The starting design is a 71-residue minibinder of four helices, set against a largely helical surface of glutamyl-tRNA amidotransferase from the Microgenomates group. The target sequence may cover just one domain of the protein.

Target: MDFKAQLMDQMKQAMKARDSVRVGTLRYLLSELKNAEIDQGELTPEAVTKVITKQVKQMKDALKDFVAAGRDEIVAEESQKIAILEEFLPDQMSDEDLEVLVSEVVSGTDERNMGKLIGMVMSKVSGQADGGRVSAAVKKALS

Starting design: MSERRRREGDILFRLLIRYAIRTGNRRLERKVRSAMEEGRVDDAVWILAGLDAPARQEIIRLFQEELERER

Predicted complex (target, then binder):
Amino acid sequence: MDFKAQLMDQMKQAMKARDSVRVGTLRYLLSELKNAEIDQGELTPEAVTKVITKQVKQMKDALKDFVAAGRDEIVAEESQKIAILEEFLPDQMSDEDLEVLVSEVVSGTDERNMGKLIGMVMSKVSGQADGGRVSAAVKKALS
Amino acid sequence: MSERRRREGDILFRLLIRYAIRTGNRRLERKVRSAMEEGRVDDAVWILAGLDAPARQEIIRLFQEELERER
């Protein structure tokens, strides 16, 4: 797959630059993509984005637990890895664009259940906004 | 790279292995052992992050206890 070849090339460039954090991060991502291929077969670009988004969310949740445990140095170290993974994600939607999208969804339906509206918006953002941002924007739009 | 970070990764690996064995999670056990065999101590936090919240929080608590015991 072209994406795995690109990833391996980026790992080689990081090794030449002695960027050990990037090498380790990309190696772990490659391992997770290979695991996903075992379960799903060949990955579409959308499936690759979902794997990366899941890893970012999982790590962000874990860092909250490390903050609660008083381990801020681990948070600082792992935040670099999160930023590296986020380079592969679509550009994040601006607050203005998210508000427009949410407004369009809300105005296009009679539905007023928060959970259902959040689900409708989440299906449209395609990884460009996390659930917290979407939830806040939907709540604001219904106020 | 600090010796503390390497030591902390090894502690996390030991806790992750015990958890995987206790819960019968063979996929997790293989993932952790592979990382250990290849010296990928930085993977320990990523592997931990993939667990559900109760398991992750328990392992973090045990991790902190191990560090205090070895002060």

Binder helix 3 lies at the centre of the interface, with Val45, Trp46, Ile47, Leu48 and Ala49 covering a patch that includes target Tyr28, Met59 and Phe66. Helix 4 runs past target Asp65, Phe66 and Arg71, while helices 1 and 2 add salt bridges at the edges. All structures here, and every gain, loss or lack of change, are computed estimates rather than measurements. Each variant is made from and compared with the parent, the best design so far.

The first variant carries Gln64Asn in helix 4, and predicted binding is unchanged. Binder Gln64 lies against target Arg71 and hydrogen-bonds to it. Asparagine, one methylene shorter, still touches Arg71 but bonds to the backbone of target Ala69 instead. One polar contact seems to stand in for the other, and the parent keeps Gln64.

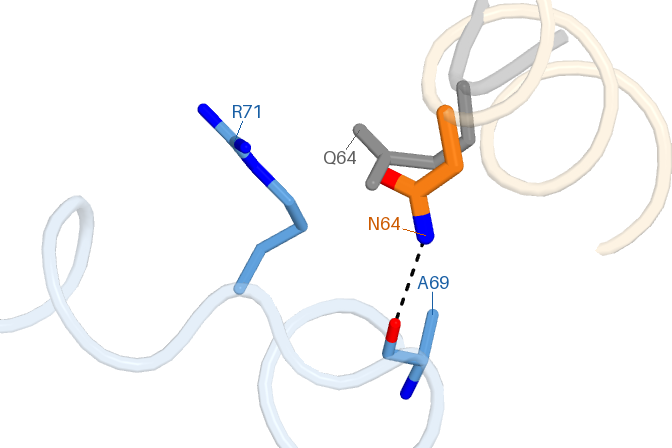
Gln64Asn near target Ala69 and Arg71, with the old side chain gray, the new one orange and target residues blue. These views use one predicted model apiece and draw its polar contacts as dashes; the discussion ignores those that don't recur across predictions.

Arg56Leu, also in helix 4, makes the design far less likely to bind, by the model. The arginine rests on target Asp61 and Ala62 and forms a salt bridge with Asp65. The variant cannot be placed reliably on the target, so its contacts are unknown. Plausibly, leucine leaves this acidic patch without the positive partner it needs.

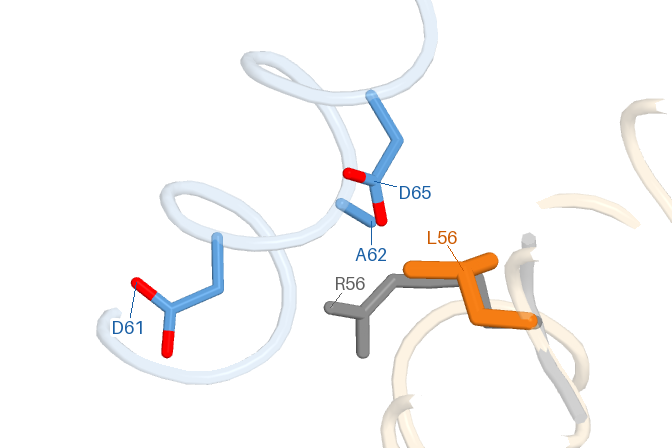
Arg56Leu laid onto the parent's pose, beside target Asp61, Ala62 and Asp65.

With Glu8Gln in helix 1, predicted binding stays level. Binder Glu8 pairs with target Arg71 but also sits near the like-charged Glu73. Neutral glutamine gives up the salt bridge and hydrogen-bonds to Glu73, so an attraction and a repulsion disappear together and may cancel. Elsewhere, binder Phe63 reaches target Ile74, and binder Ile47 leaves target Tyr28.

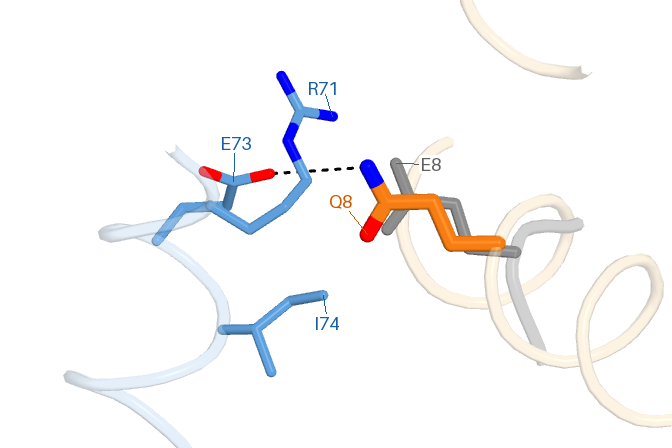
Glu8Gln with target Arg71, Glu73 and Ile74.

Combining Arg56Ala and Gln64Ser in helix 4 reduces predicted binding. Ala56 makes no lasting contact, and Ser64 only grazes target Ala69. Target Asp65 loses both its salt bridge and its hydrogen bond from binder Gln57. New packing of binder Phe63 on target Ile74 and binder Leu67 on target Arg71 apparently fails to compensate. The earlier leucine result makes position 56 the likelier cause, though this pair does not separate the two mutations.

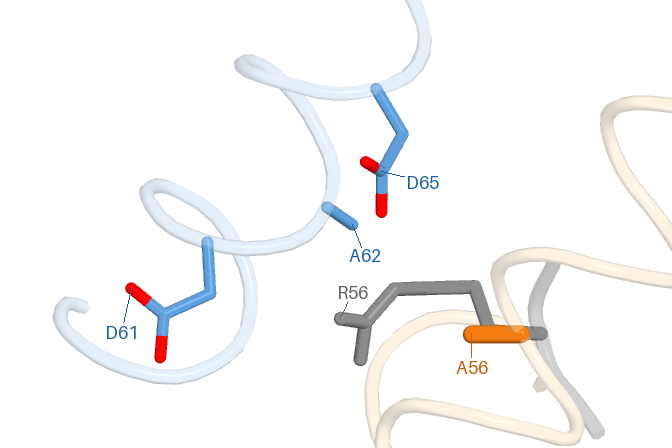
Arg56Ala with target Asp61, Ala62 and Asp65.

Next is Arg56Glu, for which predicted binding is sharply reduced. No dependable bound arrangement emerges, but in the parent's geometry the glutamate would face target Asp61 and Asp65, turning attraction into repulsion. Hydrophobic, small and acidic replacements have now all appeared in poorer variants, which suggests that arginine's positive charge and reach matter here.

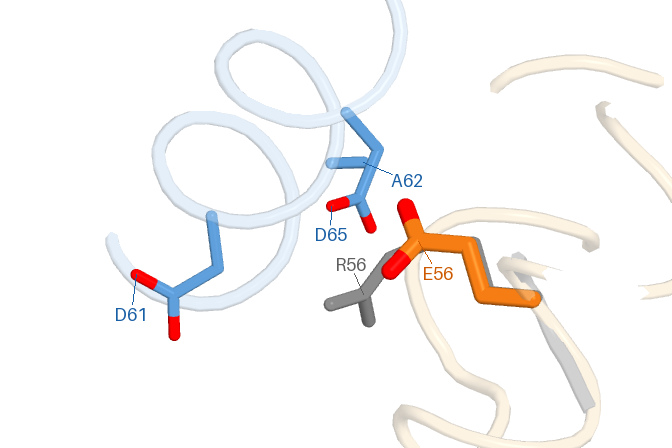
Arg56Glu superimposed on the parent's pose, with target Asp61, Ala62 and Asp65.

Glu8Phe leaves the binder about as likely to bind as the parent, by the model. The ring only brushes target Arg71 and Glu73, so once again both the favorable and the unfavorable charge pairing are removed. In helix 2, binder Lys31 gains packing and a hydrogen bond with target Tyr28, while binder Arg27 loses its salt bridge to target Asp39. Position 8 appears to accept quite different chemistry.

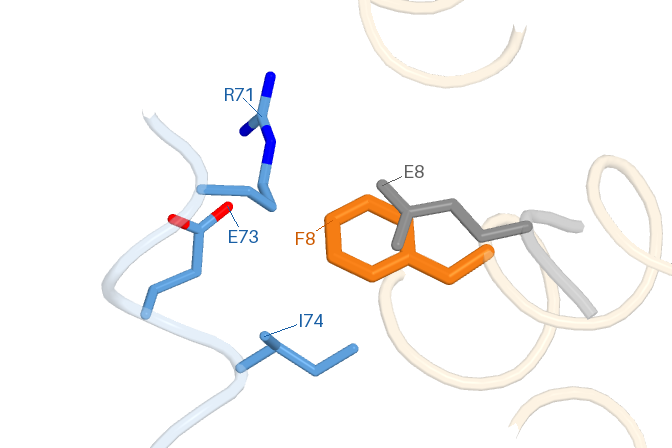
Glu8Phe beside target Arg71, Glu73 and Ile74.

The helix 1 mutation Arg5Lys has no appreciable effect on predicted binding. Arginine both lies against target Glu77 and forms a salt bridge with it, whereas the shorter lysine keeps only the packing. That bridge seems to be worth little, as is common where water competes for charged groups.

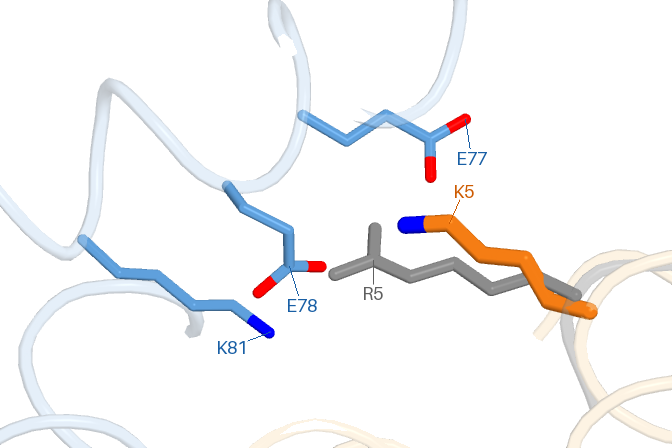
Arg5Lys with target Glu77, Glu78 and Lys81.

Trp46Glu changes helix 3, and predicted binding holds steady. The tryptophan spreads over target Tyr28, Gln55, Met59, Lys81 and Leu85. Glutamate keeps the Tyr28 contact and forms a salt bridge with Lys81, although it comes near target Glu78. Binder Val45 and Ala49 also lose touch with target Met59, and Ala49 with Gln58. The new bridge may offset the lost packing, or the large ring may contribute less than its footprint suggests.

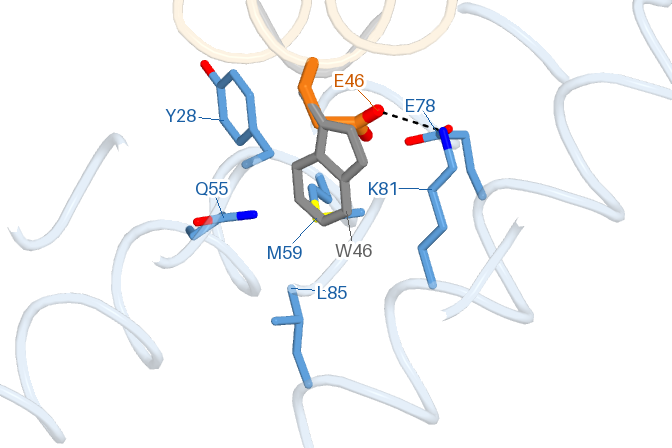
Trp46Glu among target Tyr28, Gln55, Met59, Glu78, Lys81 and Leu85.

In binder helix 2, Arg27Tyr leaves predicted binding essentially unchanged. A salt bridge to target Asp39 gives way to a hydrogen bond with target Asn35. Target Tyr28 gains contacts from binder Lys31 and loses that from binder Ile47. This looks like an even exchange at the edge of the site.

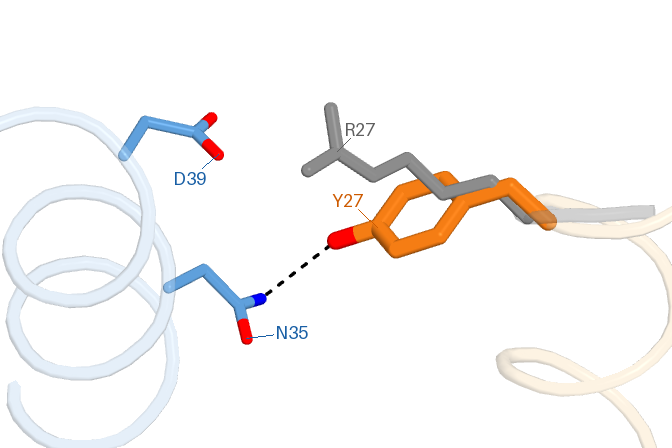
Binder Arg27Tyr with target Asn35 and Asp39.

A variant with Phe13Leu in helix 1 and Val45Ala in helix 3 is neither more nor less likely to bind, by the model. Position 13 makes no consistent target contact with either side chain. Val45 sits against target Met59, Phe66 and Glu78, while alanine only just reaches Met59 and Glu78. The contacts do not explain why this lost packing carries no evident cost.

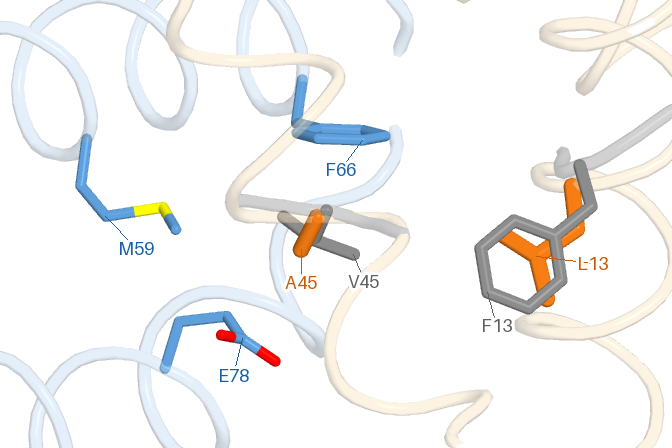
The Val45Ala and Phe13Leu variant, with target Met59, Phe66 and Glu78.

When Lys31Gln in helix 2 is paired with Leu48Arg in helix 3, predicted binding is greatly reduced. In the parent, Lys31 forms a salt bridge with target Glu32, and Leu48 rests on target Phe66. The variant has no trustworthy placement. Burying a charge near the hydrophobic centre is a plausible cause, but the loss of the Glu32 bridge could also contribute. The starting design remains the parent.

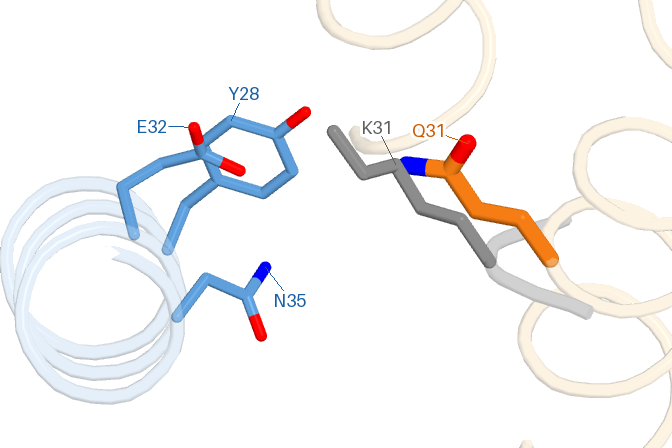
Lys31Gln with target Tyr28, Glu32 and Asn35.

Trp46Met, in helix 3, improves predicted binding. Methionine keeps the contacts with target Tyr28, Met59 and Lys81 and gives up Gln55 and Leu85. Binder Arg4 now meets target Glu73 and binder Phe63 meets target Ile74, while binder Val45 leaves target Met59. A slimmer, flexible hydrophobic chain may let the binder settle better while still covering Met59, which glutamate at this position does not do. This variant becomes the parent.

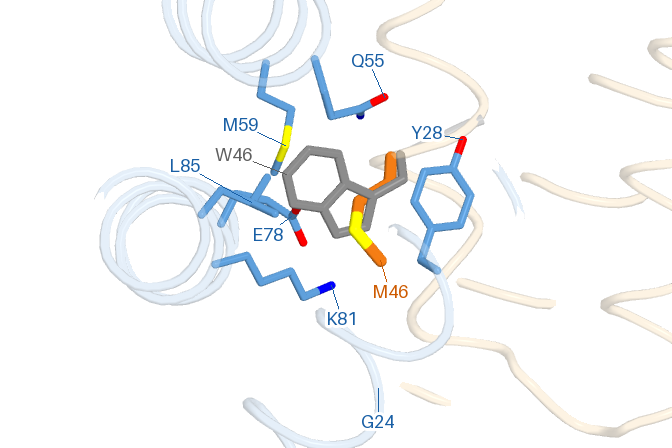
Trp46Met with surrounding target residues, including Tyr28, Gln55, Met59, Lys81 and Leu85.

Adding Ala49Ile and Gly50Asn to helix 3 gives a design that is less likely to bind, by the model. Ala49 lies against target Gln58 and Met59. Isoleucine touches Met59, Ala62, Phe66 and Glu78, and its backbone hydrogen-bonds to Gln58. Where Gly50 hardly meets the target, asparagine bonds to Tyr28 and Gln55. Farther away, binder Arg4 loses its contacts with target Glu73 and Glu77, binder Arg5 stops packing against Glu77, and binder Asp42 comes close to that same acid. The extra bulk may shift the binder, gaining local contacts at the expense of the overall fit. The pair is not kept.

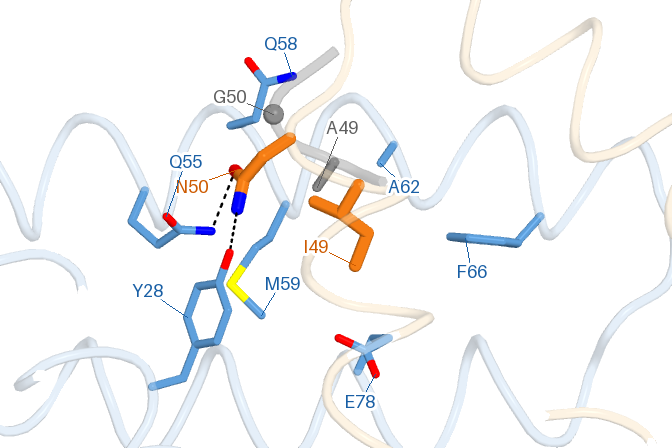
Ala49Ile and Gly50Asn with target Tyr28, Gln55, Gln58, Met59, Ala62, Phe66 and Glu78.

For Arg40His, in the loop before helix 3, predicted binding is about the same. Binder Arg40 only skims target Arg27 in this parent. Histidine packs against that residue and hydrogen-bonds to it, and binder Asp43 gains a salt bridge to it as well. These contacts look favorable but bring no clear benefit, perhaps because they are exposed to water. Arg40 stays.

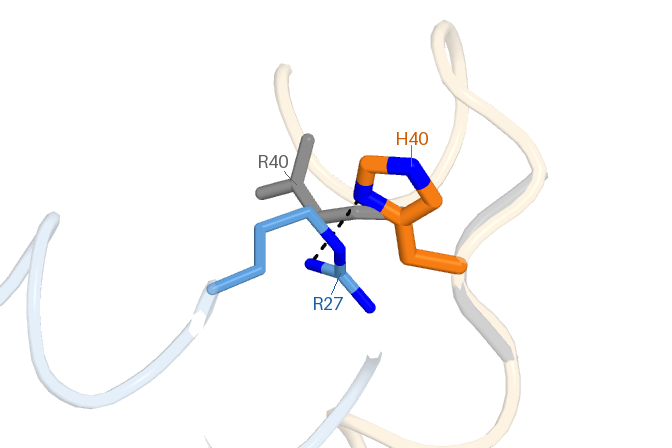
Arg40His next to target Arg27.

Val45Pro and Leu48Tyr together, both in helix 3, make the design more likely to bind, by the model. Proline keeps valine's contacts with target Phe66 and Glu78 and adds Ile74. It lies near the start of the helix, where its ring is more easily accommodated. Tyrosine retains leucine's contact with target Phe66, extends over Ala62 and Asp65, and hydrogen-bonds to Asp65. Binder Ser2 now bonds to target Glu73, and binder Arg5 lies on Glu73 and Ile74. Meanwhile binder Arg4 leaves Glu73 and Glu77, and binder Asp43 leaves target Tyr28. Fuller coverage around Phe66 may explain the gain, though neither mutation can be credited alone. Both join Met46 in the new parent.

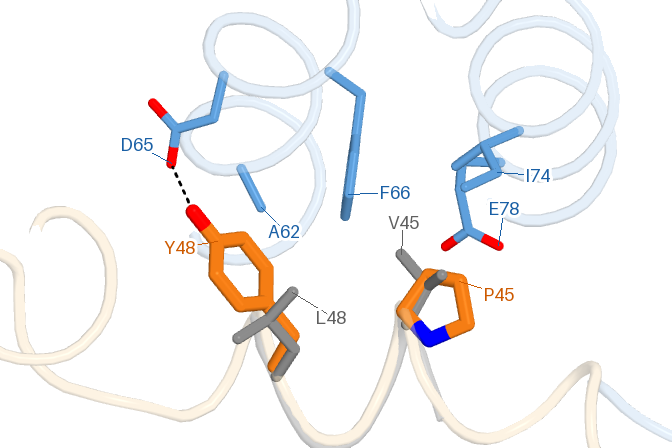
Val45Pro and Leu48Tyr with target Ala62, Asp65, Phe66, Ile74 and Glu78.

Gly50Asn by itself leaves predicted binding where it was. In place of glycine's faint contact with target Gln58, asparagine hydrogen-bonds to Tyr28, Gln55 and Gln58. Binder Ala49 loses its packing on Gln58, and binder Arg27 its bridge to target Asp39. The new bonds may only repay the cost of taking polar groups out of water. This points toward Ala49Ile as the problem in the earlier pair, although the parent has since changed. The mutation is not carried forward.

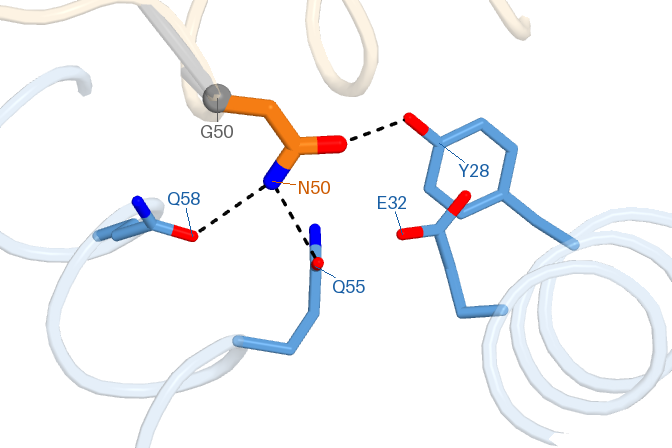
Gly50Asn with target Tyr28, Glu32, Gln55 and Gln58.

The best design overall carries Val45Pro, Trp46Met and Leu48Tyr. Its predicted binding is greatly improved over the start, and its interface is modelled with confidence.

Final design: MSERRRREGDILFRLLIRYAIRTGNRRLERKVRSAMEEGRVDDAPMIYAGLDAPARQEIIRLFQEELERER

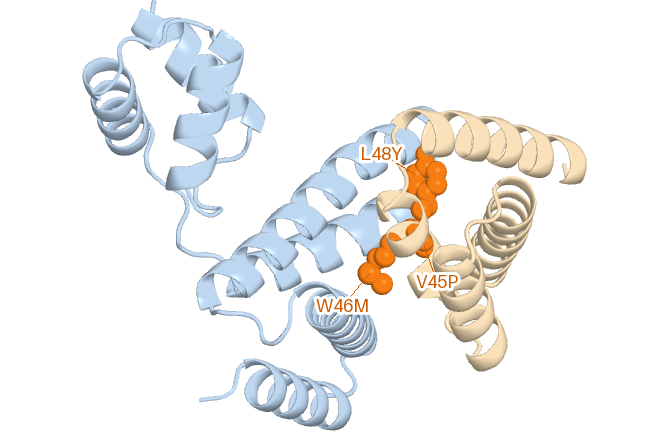
The whole final complex, with the target pale blue, the binder pale orange and side chains that differ from the start as orange spheres.

For this target, the predictions favor a helix that fits closely over Tyr28, Met59, Phe66 and Ile74. On the binder, that means flexible, hydrophobic methionine at 46, and compact proline at 45 together with tyrosine at 48, which offers a ring to target Phe66 and a hydrogen bond to target Asp65. Binder Ile60 packs against the same two residues from helix 4. The clearest preference is for arginine at binder position 56, paired with target Asp65. Binder positions 5, 8, 27, 40, 50 and 64 tolerate the single substitutions tried, and new hydrogen bonds among them bring no predicted gain. The predictions argue against removing or reversing the charge at 56. Less certainly, since the evidence comes from paired mutations, they favor keeping Lys31, avoiding a positive charge at 48 and leaving position 49 small.